The binder in this study, an antibody Fv, covered a largely helical surface of a bacterial nucleotide modification associated domain-containing protein. That surface mixed basic and acidic side chains with a few aromatic ones and included a short loop. All structures and binding effects described here are model predictions rather than experimental findings.

Target sequence: MTFEMVLKQMQAVHEAKNADYGNSFELAADLLGRPVVEVLLSRMIDKVSRAANLVRSGQAAVADESLADTLLDLANYSVLAMLALRDRGAVEYSR

Starting Fv: VH: EVQLVESGGGLIQPGGSLRLSCVVSGFTISKYSMSWIRQAPGKGLEWVSVIRKSGITYYADSVKGRFTISRDSSQNTLYLQMNSLRAEDTAVYYCARLLKSEGAWGQGTLVTVSS VL: DIQMTQSPSPLSASVGDRVTITCQASQDIYGELNWYQQKPGKAPKLLIHDAVLLAAGVPSRFSGSGSGTDFTFTISSLQPEDIATYYCQQDDSYPYTFGGGTKVEIK

Predicted starting complex, target first:
Amino acid sequence: MTFEMVLKQMQAVHEAKNADYGNSFELAADLLGRPVVEVLLSRMIDKVSRAANLVRSGQAAVADESLADTLLDLANYSVLAMLALRDRGAVEYSR
Amino acid sequence: EVQLVESGGGLIQPGGSLRLSCVVSGFTISKYSMSWIRQAPGKGLEWVSVIRKSGITYYADSVKGRFTISRDSSQNTLYLQMNSLRAEDTAVYYCARLLKSEGAWGQGTLVTVSS
Amino acid sequence: DIQMTQSPSPLSASVGDRVTITCQASQDIYGELNWYQQKPGKAPKLLIHDAVLLAAGVPSRFSGSGSGTDFTFTISSLQPEDIATYYCQQDDSYPYTFGGGTKVEIK
């Protein structure tokens, strides 16, 4: 498993899940009266919580597969949060 | 273009056996988890079984030991072998790829288990 | 097995109404919840996945919220074509399980 292979998996999951990019999180943000980045962070907290539970209580192969799926979602949500920040203004890696 | 076409449904007596097929076009079934979902007439949806791309299988408790999910990658076809059929197995059976927005469902095939 | 409890079971509403359907899981499923629409004689259609994410081509009047055990599905302004039965479904762990369904009718 290489870093590049993980990036390709992230892209595949993103394509499967994010057909209406910008609508789902923007709609949730509008309904809650909150910034899109905050809504994404809330979903990321769910993914971290699930990952922690799977590590602590996991069964063999099923737990590992579920953990990998959860970590891929978490990584993609981080990318979506970065995209939301760029839409509000240019944001570059500071260091 | 993605298509899933189920076949093999019909009328069968209790205790009988039936094999459902789902012919898939538009993607390679061995690259994805593939599921069967059923719906008894006038009732809700019930997940039945999955074969994961690794080949590992899982079943709902109501069908364990009686049903077997399998696939033939060379024919791009998913199967459900149903043995020891009971009246409560009467349902429309859907073949599905449960892959979020890239998911797809067939139109279903009716299995009726009746004397 | 994770039991999914939907309410209301049947629902009657007028065109233009805000419709709310709730789904409760018997244990923590985090954000691993999907919402399906099914019209008579048709296969289910995915509307919402991962509790909040709109599936491809689904109108923005549909939305989802919640995490943990309590989830909500909302139609902001009910349209005549939204007459259907709606199901929640968890995909946190096998066996995957559906709620009992909510039939939405006009008037």
């Amino acid at each position: 498993m290489t870093f590049e292979m993980v990036l390709k998996q992230m892209q595949a999951v993103h394509e499967a899940k994010n057909a209406d990019y910008g609508n789902s999180f923007e709609l949730a943000a509008d309904l809650l009266g909150r910034p899109v980045v905050e809504v994404l962070l809330s979903r990321m907290i769910d993914k971290v919580s699930r990952a922690a539970n799977l590590v602590r209580s996991g069964q063999a192969a099923v737990a590992d597969e579920s953990l990998a799926d959860t970590l891929l979602d978490l990584a993609n949500y981080s990318v979506l949060a970065m995209l939301a920040l760029r839409d509000r203004g240019a944001v570059e890696y500071s260091r | 273009e993605v298509q899933l076409v189920e076949s093999g449904g019909g009328l069968i007596q209790p205790g009988g056996s039936l094999r459902l097929s789902c012919v898939v076009s538009g993607f390679t079934i061995s690259k994805y988890s593939m599921s069967w979902i059923r719906q008894a007439p006038g009732k809700g949806l019930e997940w039945v079984s999955v074969i994961r791309k690794s080949g590992i299988t899982y079943y709902a408790d109501s069908v364990k030991g009686r049903f077997t999910i399998s696939r033939d990658s060379s024919q791009n076809t998913l199967y459900l072998q149903m043995n020891s059929l009971r009246a409560e197995d009467t349902a429309v059976y859907y073949c599905a790829r449960l892959l979020k927005s890239e998911g797809a469902w067939g139109q279903g095939t009716l299995v009726t288990v009746s004397s | 097995d994770i039991q999914m409890t939907q309410s209301p079971s049947p629902l009657s509403a007028s065109v233009g109404d805000r419709v709310t359907i709730t789904c409760q899981a018997s244990q923590d499923i985090y954000g691993e919840l999907n919402w399906y629409q099914q019209k008579p004689g048709k296969a289910p259609k995915l509307l919402i996945h991962d509790a909040v994410l709109l599936a491809a081509g689904v109108p923005s009047r549909f939305s989802g919220s919640g995490s943990g055990t309590d989830f909500t599905f909302t139609i902001s302004s009910l349209q005549p074509e939204d007459i259907a039965t709606y199901y929640c479904q968890q995909d946190d762990s096998y066996p995957y399980t559906f709620g009992g369904g909510t039939k939405v009718e006009i008037k």

Residues are numbered sequentially along each chain, not by an antibody scheme. At the start, the light chain lay along the target's Ser24, Phe25 and the helix from Arg43 to Asn53. Heavy CDR-H2 reached target Val62 and Glu65, and CDR-H3 sat beside target Ala16 and Lys17. Each variant was made from, and compared with, the best design so far, called the parent.

## Variant 1: heavy 56 and 100

Heavy Ile56→Ser in CDR-H2 and heavy Lys100→Gly in CDR-H3 were together strongly favored by the calculation. Ile56 had made no steady contact, whereas the serine brushed target Glu65. Lys100 had rested against target Lys17, and the glycine only grazed Ala16 and Lys17. Heavy Leu99 now lay against target Lys17, heavy Arg52 gained a salt bridge to target Asp69, and heavy Ser54 hydrogen-bonded to target Glu65.

Removing a lysine from beside another lysine may have relieved repulsion, though neither swap could be credited separately. This variant became the parent.

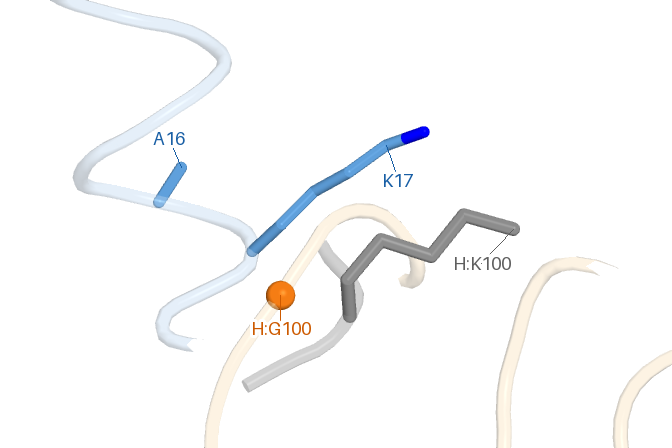
Heavy Lys100→Gly beside target Ala16 and Lys17, with the old side chain in gray, the new one in orange and target residues in blue. In every panel, a dashed line is a polar contact in that particular model; some don't hold up in repeat predictions, and the text doesn't count them.

## Variant 2: light 55

Light Ala55→Gln in CDR-L2 left the prediction about level. The alanine had skimmed the target loop from Asn18 to Asp20, while the longer glutamine hydrogen-bonded to the backbone of target Lys17. However, light Asp50 lost its salt bridge to that lysine, so one polar contact may simply have been traded for another. The parent was kept.

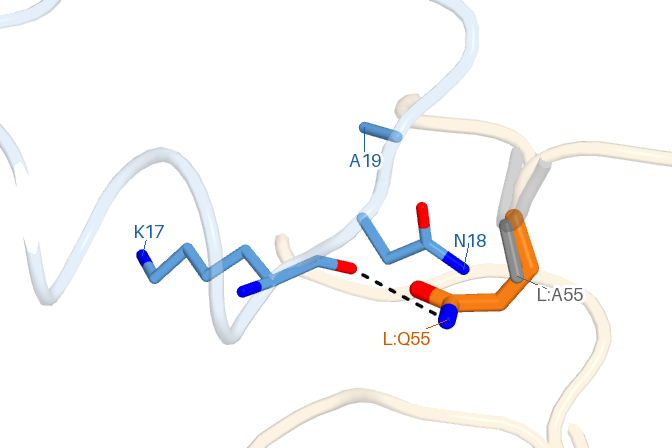
Light Ala55→Gln with target Lys17, Asn18 and Ala19.

## Variant 3: light 30

The calculation strongly disfavored light Tyr30→Leu in CDR-L1. The tyrosine had lain across target Ser49, Arg50 and Asn53, hydrogen-bonding to the last. Leucine touched Asp46, Ser49 and Arg50 but lost Asn53 altogether. A broad ring with a polar tip probably suited this polar stretch of helix better than a shorter aliphatic group, and Tyr30 stayed.

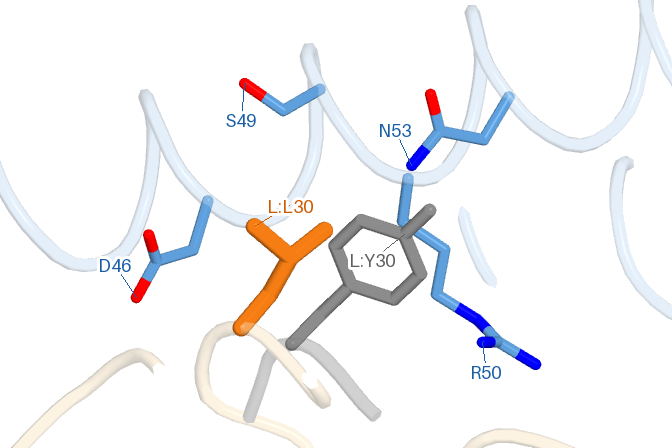
Light Tyr30→Leu with target Asp46, Ser49, Arg50 and Asn53.

## Variant 4: heavy 54 and 101, light 51 and 55

Heavy Ser54→Lys, heavy Ser101→Ile, light Ala51→Lys and light Ala55→Gln were favored as a set. Light Lys51 in CDR-L2 formed a salt bridge with target Asp46, although it also came near the like charge of Arg43, which the alanine had only grazed. Light Gln55 again bonded to the target's Lys17 backbone. Heavy Lys54 gave up the serine's bond to target Glu65, but heavy Tyr58 gained one, and heavy position 101 remained marginal.

The new salt bridge was a plausible contributor, but was never tested alone, and Gln55 by itself had been neutral. All four swaps entered the new parent.

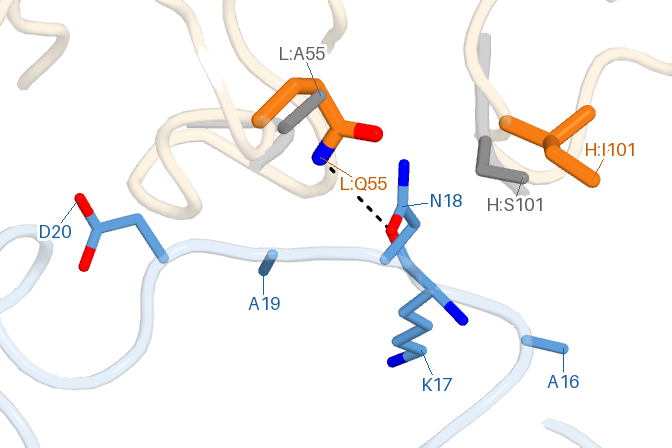
Light Ala55→Gln and heavy Ser101→Ile with target residues Ala16 through Asp20.

## Variant 5: heavy 58

Heavy Tyr58→His in CDR-H2 was neither favored nor disfavored. Histidine preserved the hydrogen bond to target Glu65 but lost the tyrosine's contact with Val62, suggesting that this nonpolar contact was dispensable while a polar ring remained. The parent did not change.

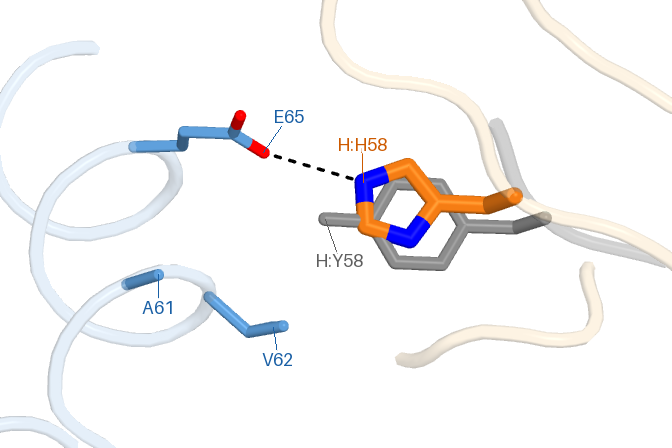
Heavy Tyr58→His with target Ala61, Val62 and Glu65.

## Variant 6: heavy 56 and 99, light 52 and 94

Combining heavy Ser56→Ala, heavy Leu99→Asn, light Val52→Leu and light Tyr94→Asp was strongly disfavored. Heavy Ala56 lacked the hydroxyl that had bonded to target Glu65, and heavy Asn99 lost the leucine's hold on target Ala16 and Lys17. In CDR-L3, light Asp94 left target Val62 behind. Light Leu52 touched target Phe25, as valine had.

The pose shifted, and heavy Arg52 lost its salt bridge to target Asp69. The losses probably added up, with no single swap identifiable as the cause, and the set was discarded.

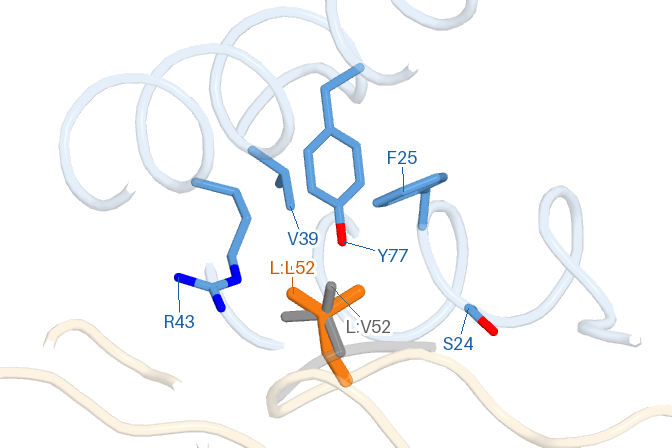
Light Val52→Leu with target Ser24, Phe25, Val39, Arg43 and Tyr77.

## Variant 7: heavy 52 and 100

Heavy Arg52→Ala with heavy Gly100→Ala was disfavored by the calculation. The CDR-H2 arginine had formed salt bridges with target Glu65 and Asp69, whereas alanine made no steady contact. The bonds from heavy Ser56 and Tyr58 to target Glu65 vanished too. Heavy Ala100 grazed the same residues as glycine.

Losing the positive partner of an acidic patch seemed the likelier cause, although the added methyl at 100 could not be cleared. Neither swap was retained.

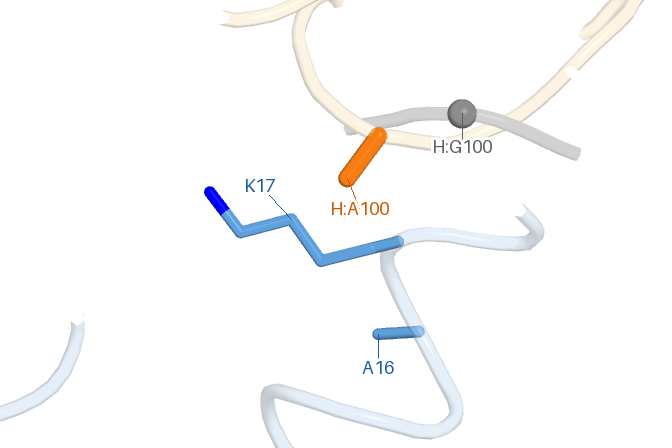
Heavy Gly100→Ala with target Ala16 and Lys17.

## Variant 8: light 52

The calculation favored light Val52→Phe in CDR-L2. Valine had reached only target Phe25, while phenylalanine also met Ala28, Val39, Arg43 and Tyr77. Neighboring light Leu53 gave up its own contact with target Phe25.

The ring appeared to fill a mostly hydrophobic recess that valine, and the leucine of variant 6, had not spanned. Since this swap came alone, the predicted gain could be assigned to it, and the variant became the parent.

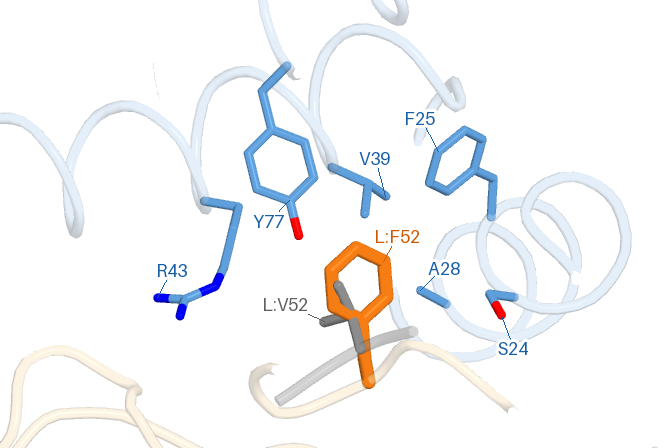
Light Val52→Phe with target Ser24, Phe25, Ala28, Val39, Arg43 and Tyr77.

## Variant 9: heavy 100

Heavy Gly100→Leu was disfavored. Despite its size, leucine only skimmed target Ala16 and Lys17, much as glycine had. Meanwhile, heavy Leu99 lost its contacts with both, and light Gln55 lost a bond to the target's Asn18 backbone. Glycine's small size or backbone freedom may have let CDR-H3 seat its neighbor against the target. Gly100 was kept.

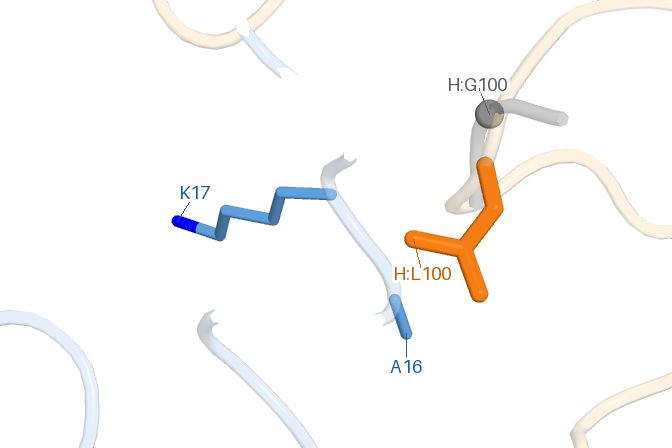
Heavy Gly100→Leu with target Ala16 and Lys17.

## Variant 10: light 92

Light Asp92→Phe in CDR-L3 came out disfavored by the calculation. Both residues hydrogen-bonded to target Arg50 through their backbone, but the aspartate's salt bridge gave way to a ring resting against the arginine. Charge pairing apparently served this site better than added nonpolar surface, so the parent stood.

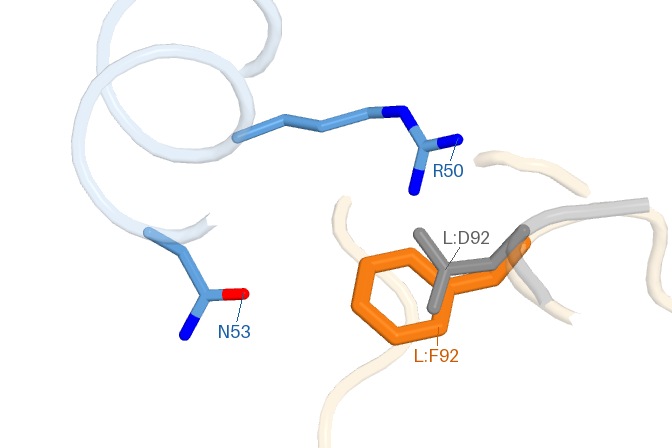
Light Asp92→Phe with target Arg50 and Asn53.

## Variant 11: light 53

With light Leu53→Ile in CDR-L2, the calculation showed no clear preference. Leucine had touched target Ala19 and Tyr21, and isoleucine touched Tyr21 and Phe25. Nearby, light Tyr30 regained its bond to target Asn53 while light Asp50 lost its salt bridge to target Lys17. These exchanges seemed to balance, and Leu53 remained.

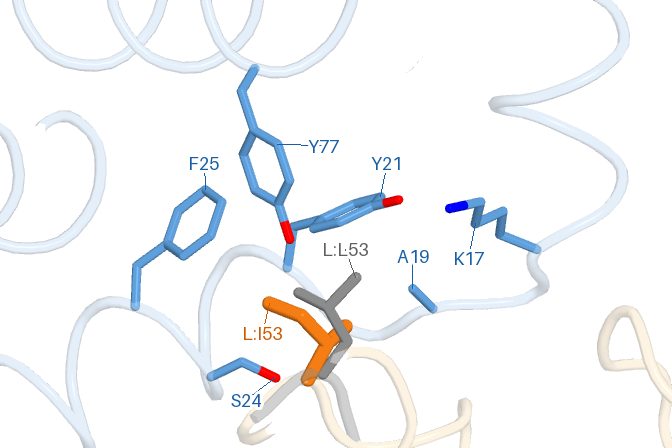
Light Leu53→Ile with target Lys17, Ala19, Tyr21, Ser24, Phe25 and Tyr77.

## Variant 12: heavy 100, light 30, 52 and 92

Heavy Gly100→Val, light Tyr30→Asp, light Phe52→His and light Asp92→Gln were strongly disfavored together. The variant could not be placed reliably on the target, so its contacts were unknown. It had given up the tyrosine along target Ser49 to Asn53, the nonpolar ring beside target Phe25, the charge facing target Arg50 and the CDR-H3 glycine. Earlier single swaps suggested that each mattered, but their shares here could not be separated. None was carried forward.

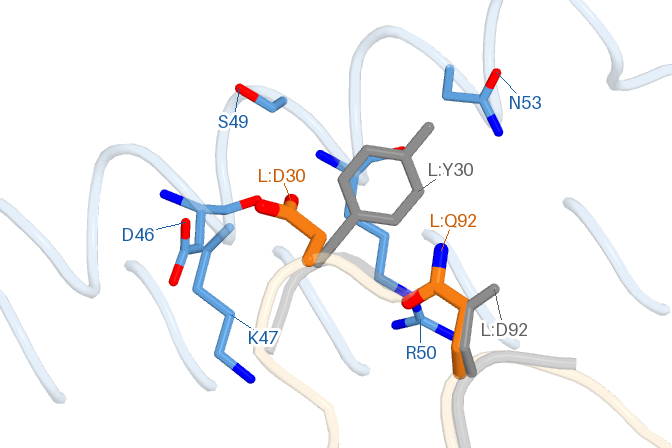
Light Tyr30→Asp and Asp92→Gln, laid onto the parent's pose, with target Asp46, Lys47, Ser49, Arg50 and Asn53.

## Variant 13: heavy 101, light 31, 53 and 55

The calculation strongly disfavored the combination of heavy Ile101→Gln, light Gly31→Asp, light Leu53→Tyr and light Gln55→Thr. Heavy Gln101 lay more firmly against target Asn18, and light Tyr53 spread over target Tyr21, Phe25, Arg43 and Tyr77. Light Thr55, however, lost the glutamine's bonds to the target backbone.

In CDR-L1, light Asp31 paired with target Lys47 but sat close to the like-charged Asp46, and the glycine's backbone bond to target Arg43 disappeared. Light Tyr30, Glu32 and Asp50 also lost polar contacts with that arginine. Disruption of this network may have outweighed the added packing. The parent was retained.

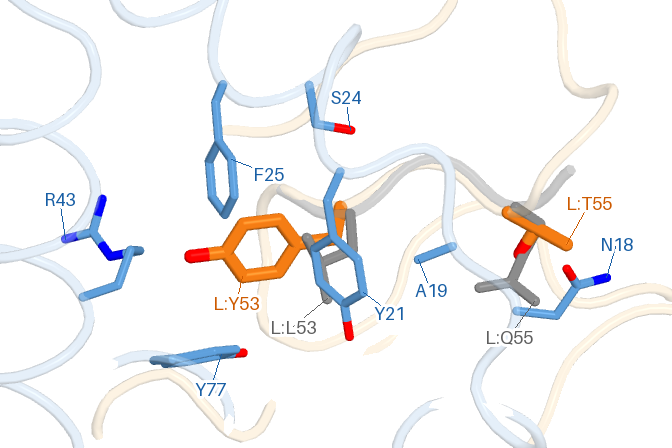
Light Leu53→Tyr and Gln55→Thr with target Asn18, Ala19, Tyr21, Ser24, Phe25, Arg43 and Tyr77.

## Variant 14: light 49

Light His49→Gln, in the framework just before CDR-L2, made little difference to the calculation. Both side chains rested against target Lys17, suggesting that a polar group of similar size could stand in for the ring. His49 stayed.

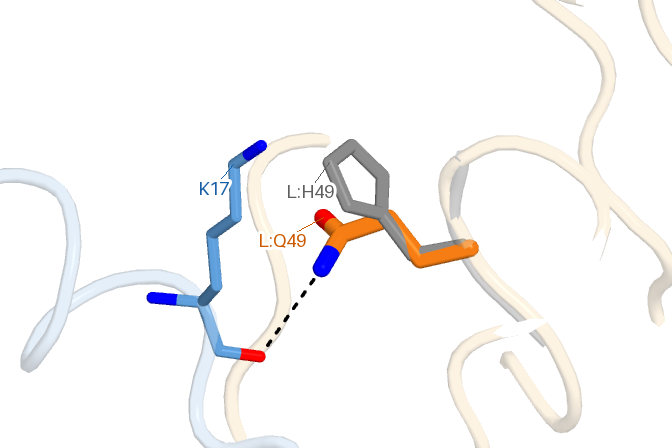
Light His49→Gln with target Lys17.

## Variant 15: heavy 56 and 100, light 49 and 54

Heavy Ser56→Arg, heavy Gly100→Asp, light His49→Tyr and light Leu54→Phe were, as a group, strongly disfavored. Heavy Arg56 replaced a hydrogen bond to target Glu65 with a salt bridge, heavy Asp100 leaned on target Ala16, and light Tyr49 added a bond to the target's Lys17 backbone. Light Phe54 in CDR-L2 met target Ser24 and Leu27, and its backbone bonded to Asn18 in place of Asp20.

These contacts did not explain so large a setback. One clue was that heavy Leu99 again lost target Ala16 and Lys17 when Gly100 was replaced, as in variant 9. Heavy Tyr58 also lost its bond to target Glu65. The swaps were dropped.

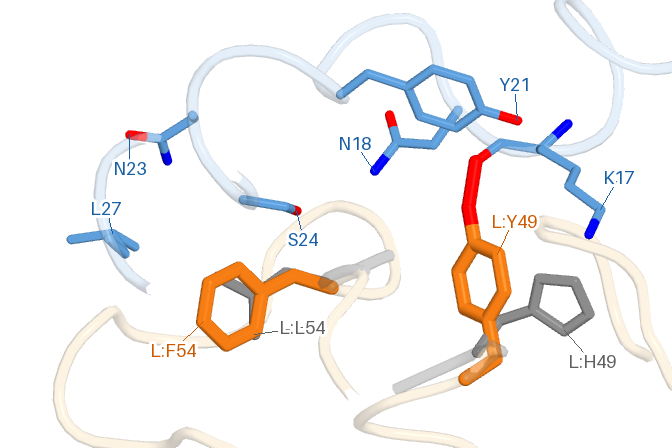
Light Leu54→Phe and His49→Tyr with target Lys17, Asn18, Tyr21, Asn23, Ser24 and Leu27.

## Variant 16: light 31 and 92

Light Gly31→Val paired with light Asp92→Asn was strongly disfavored, and no dependable model of the complex emerged. In the parent, light Gly31 had bonded to target Arg43 through its backbone, and light Asp92 had formed a salt bridge with target Arg50. Valine might have crowded the first site, and asparagine removed the charge at the second, but neither effect was isolated. The parent was unchanged.

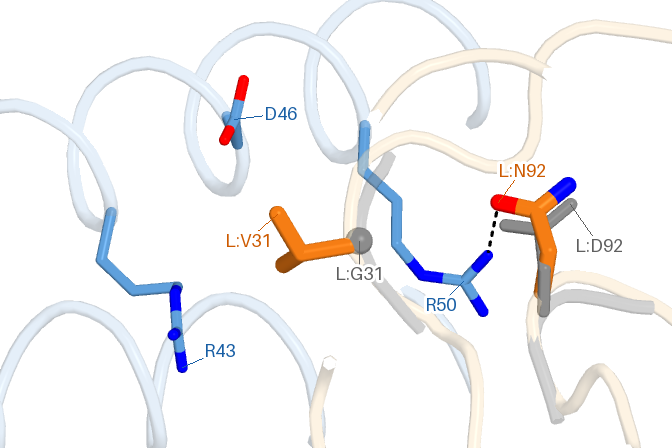
Light Asp92→Asn and Gly31→Val with target Arg43, Asp46 and Arg50.

## What the target asked of a binder

Variant 8 was the best design overall, strongly favored over the start and with a confidently predicted interface. It carried heavy Ser54→Lys, Ile56→Ser, Lys100→Gly and Ser101→Ile, together with light Ala51→Lys, Val52→Phe and Ala55→Gln.

Final Fv: VH: EVQLVESGGGLIQPGGSLRLSCVVSGFTISKYSMSWIRQAPGKGLEWVSVIRKKGSTYYADSVKGRFTISRDSSQNTLYLQMNSLRAEDTAVYYCARLLGIEGAWGQGTLVTVSS VL: DIQMTQSPSPLSASVGDRVTITCQASQDIYGELNWYQQKPGKAPKLLIHDKFLLQAGVPSRFSGSGSGTDFTFTISSLQPEDIATYYCQQDDSYPYTFGGGTKVEIK

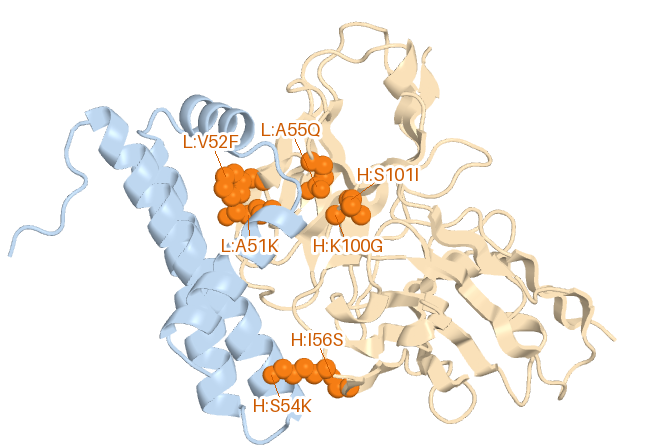
The final complex, with the target in pale blue, the binder in pale orange and side chains that differ from the start as orange spheres.

On the evidence of single swaps, the predictions favored a large nonpolar ring at light 52 beside target Phe25 and Tyr77, tyrosine at light 30 along target Ser49 to Asn53, and an acid at light 92 facing target Arg50. They also favored glycine at heavy 100, next to the Leu99 that covered target Ala16 and Lys17.

Less directly, they supported matching the target's charges. Heavy Arg52 faced target Glu65 and Asp69, helped by hydrogen bonds from heavy Ser56 and Tyr58 to Glu65. Light Glu32 and Asp50 faced target Arg43 and Lys47, and light Lys51 faced target Asp46. Heavy 58 and light 49, 53 and 55 each tolerated the substitute tried alone.

The predictions argued against bulk at heavy 100, loss of the light 30 ring and removal of the charge at light 92. From combined swaps only, they also cautioned against replacing heavy Arg52 or light Gly31. Extra contacts were not enough when established ones were lost along the way.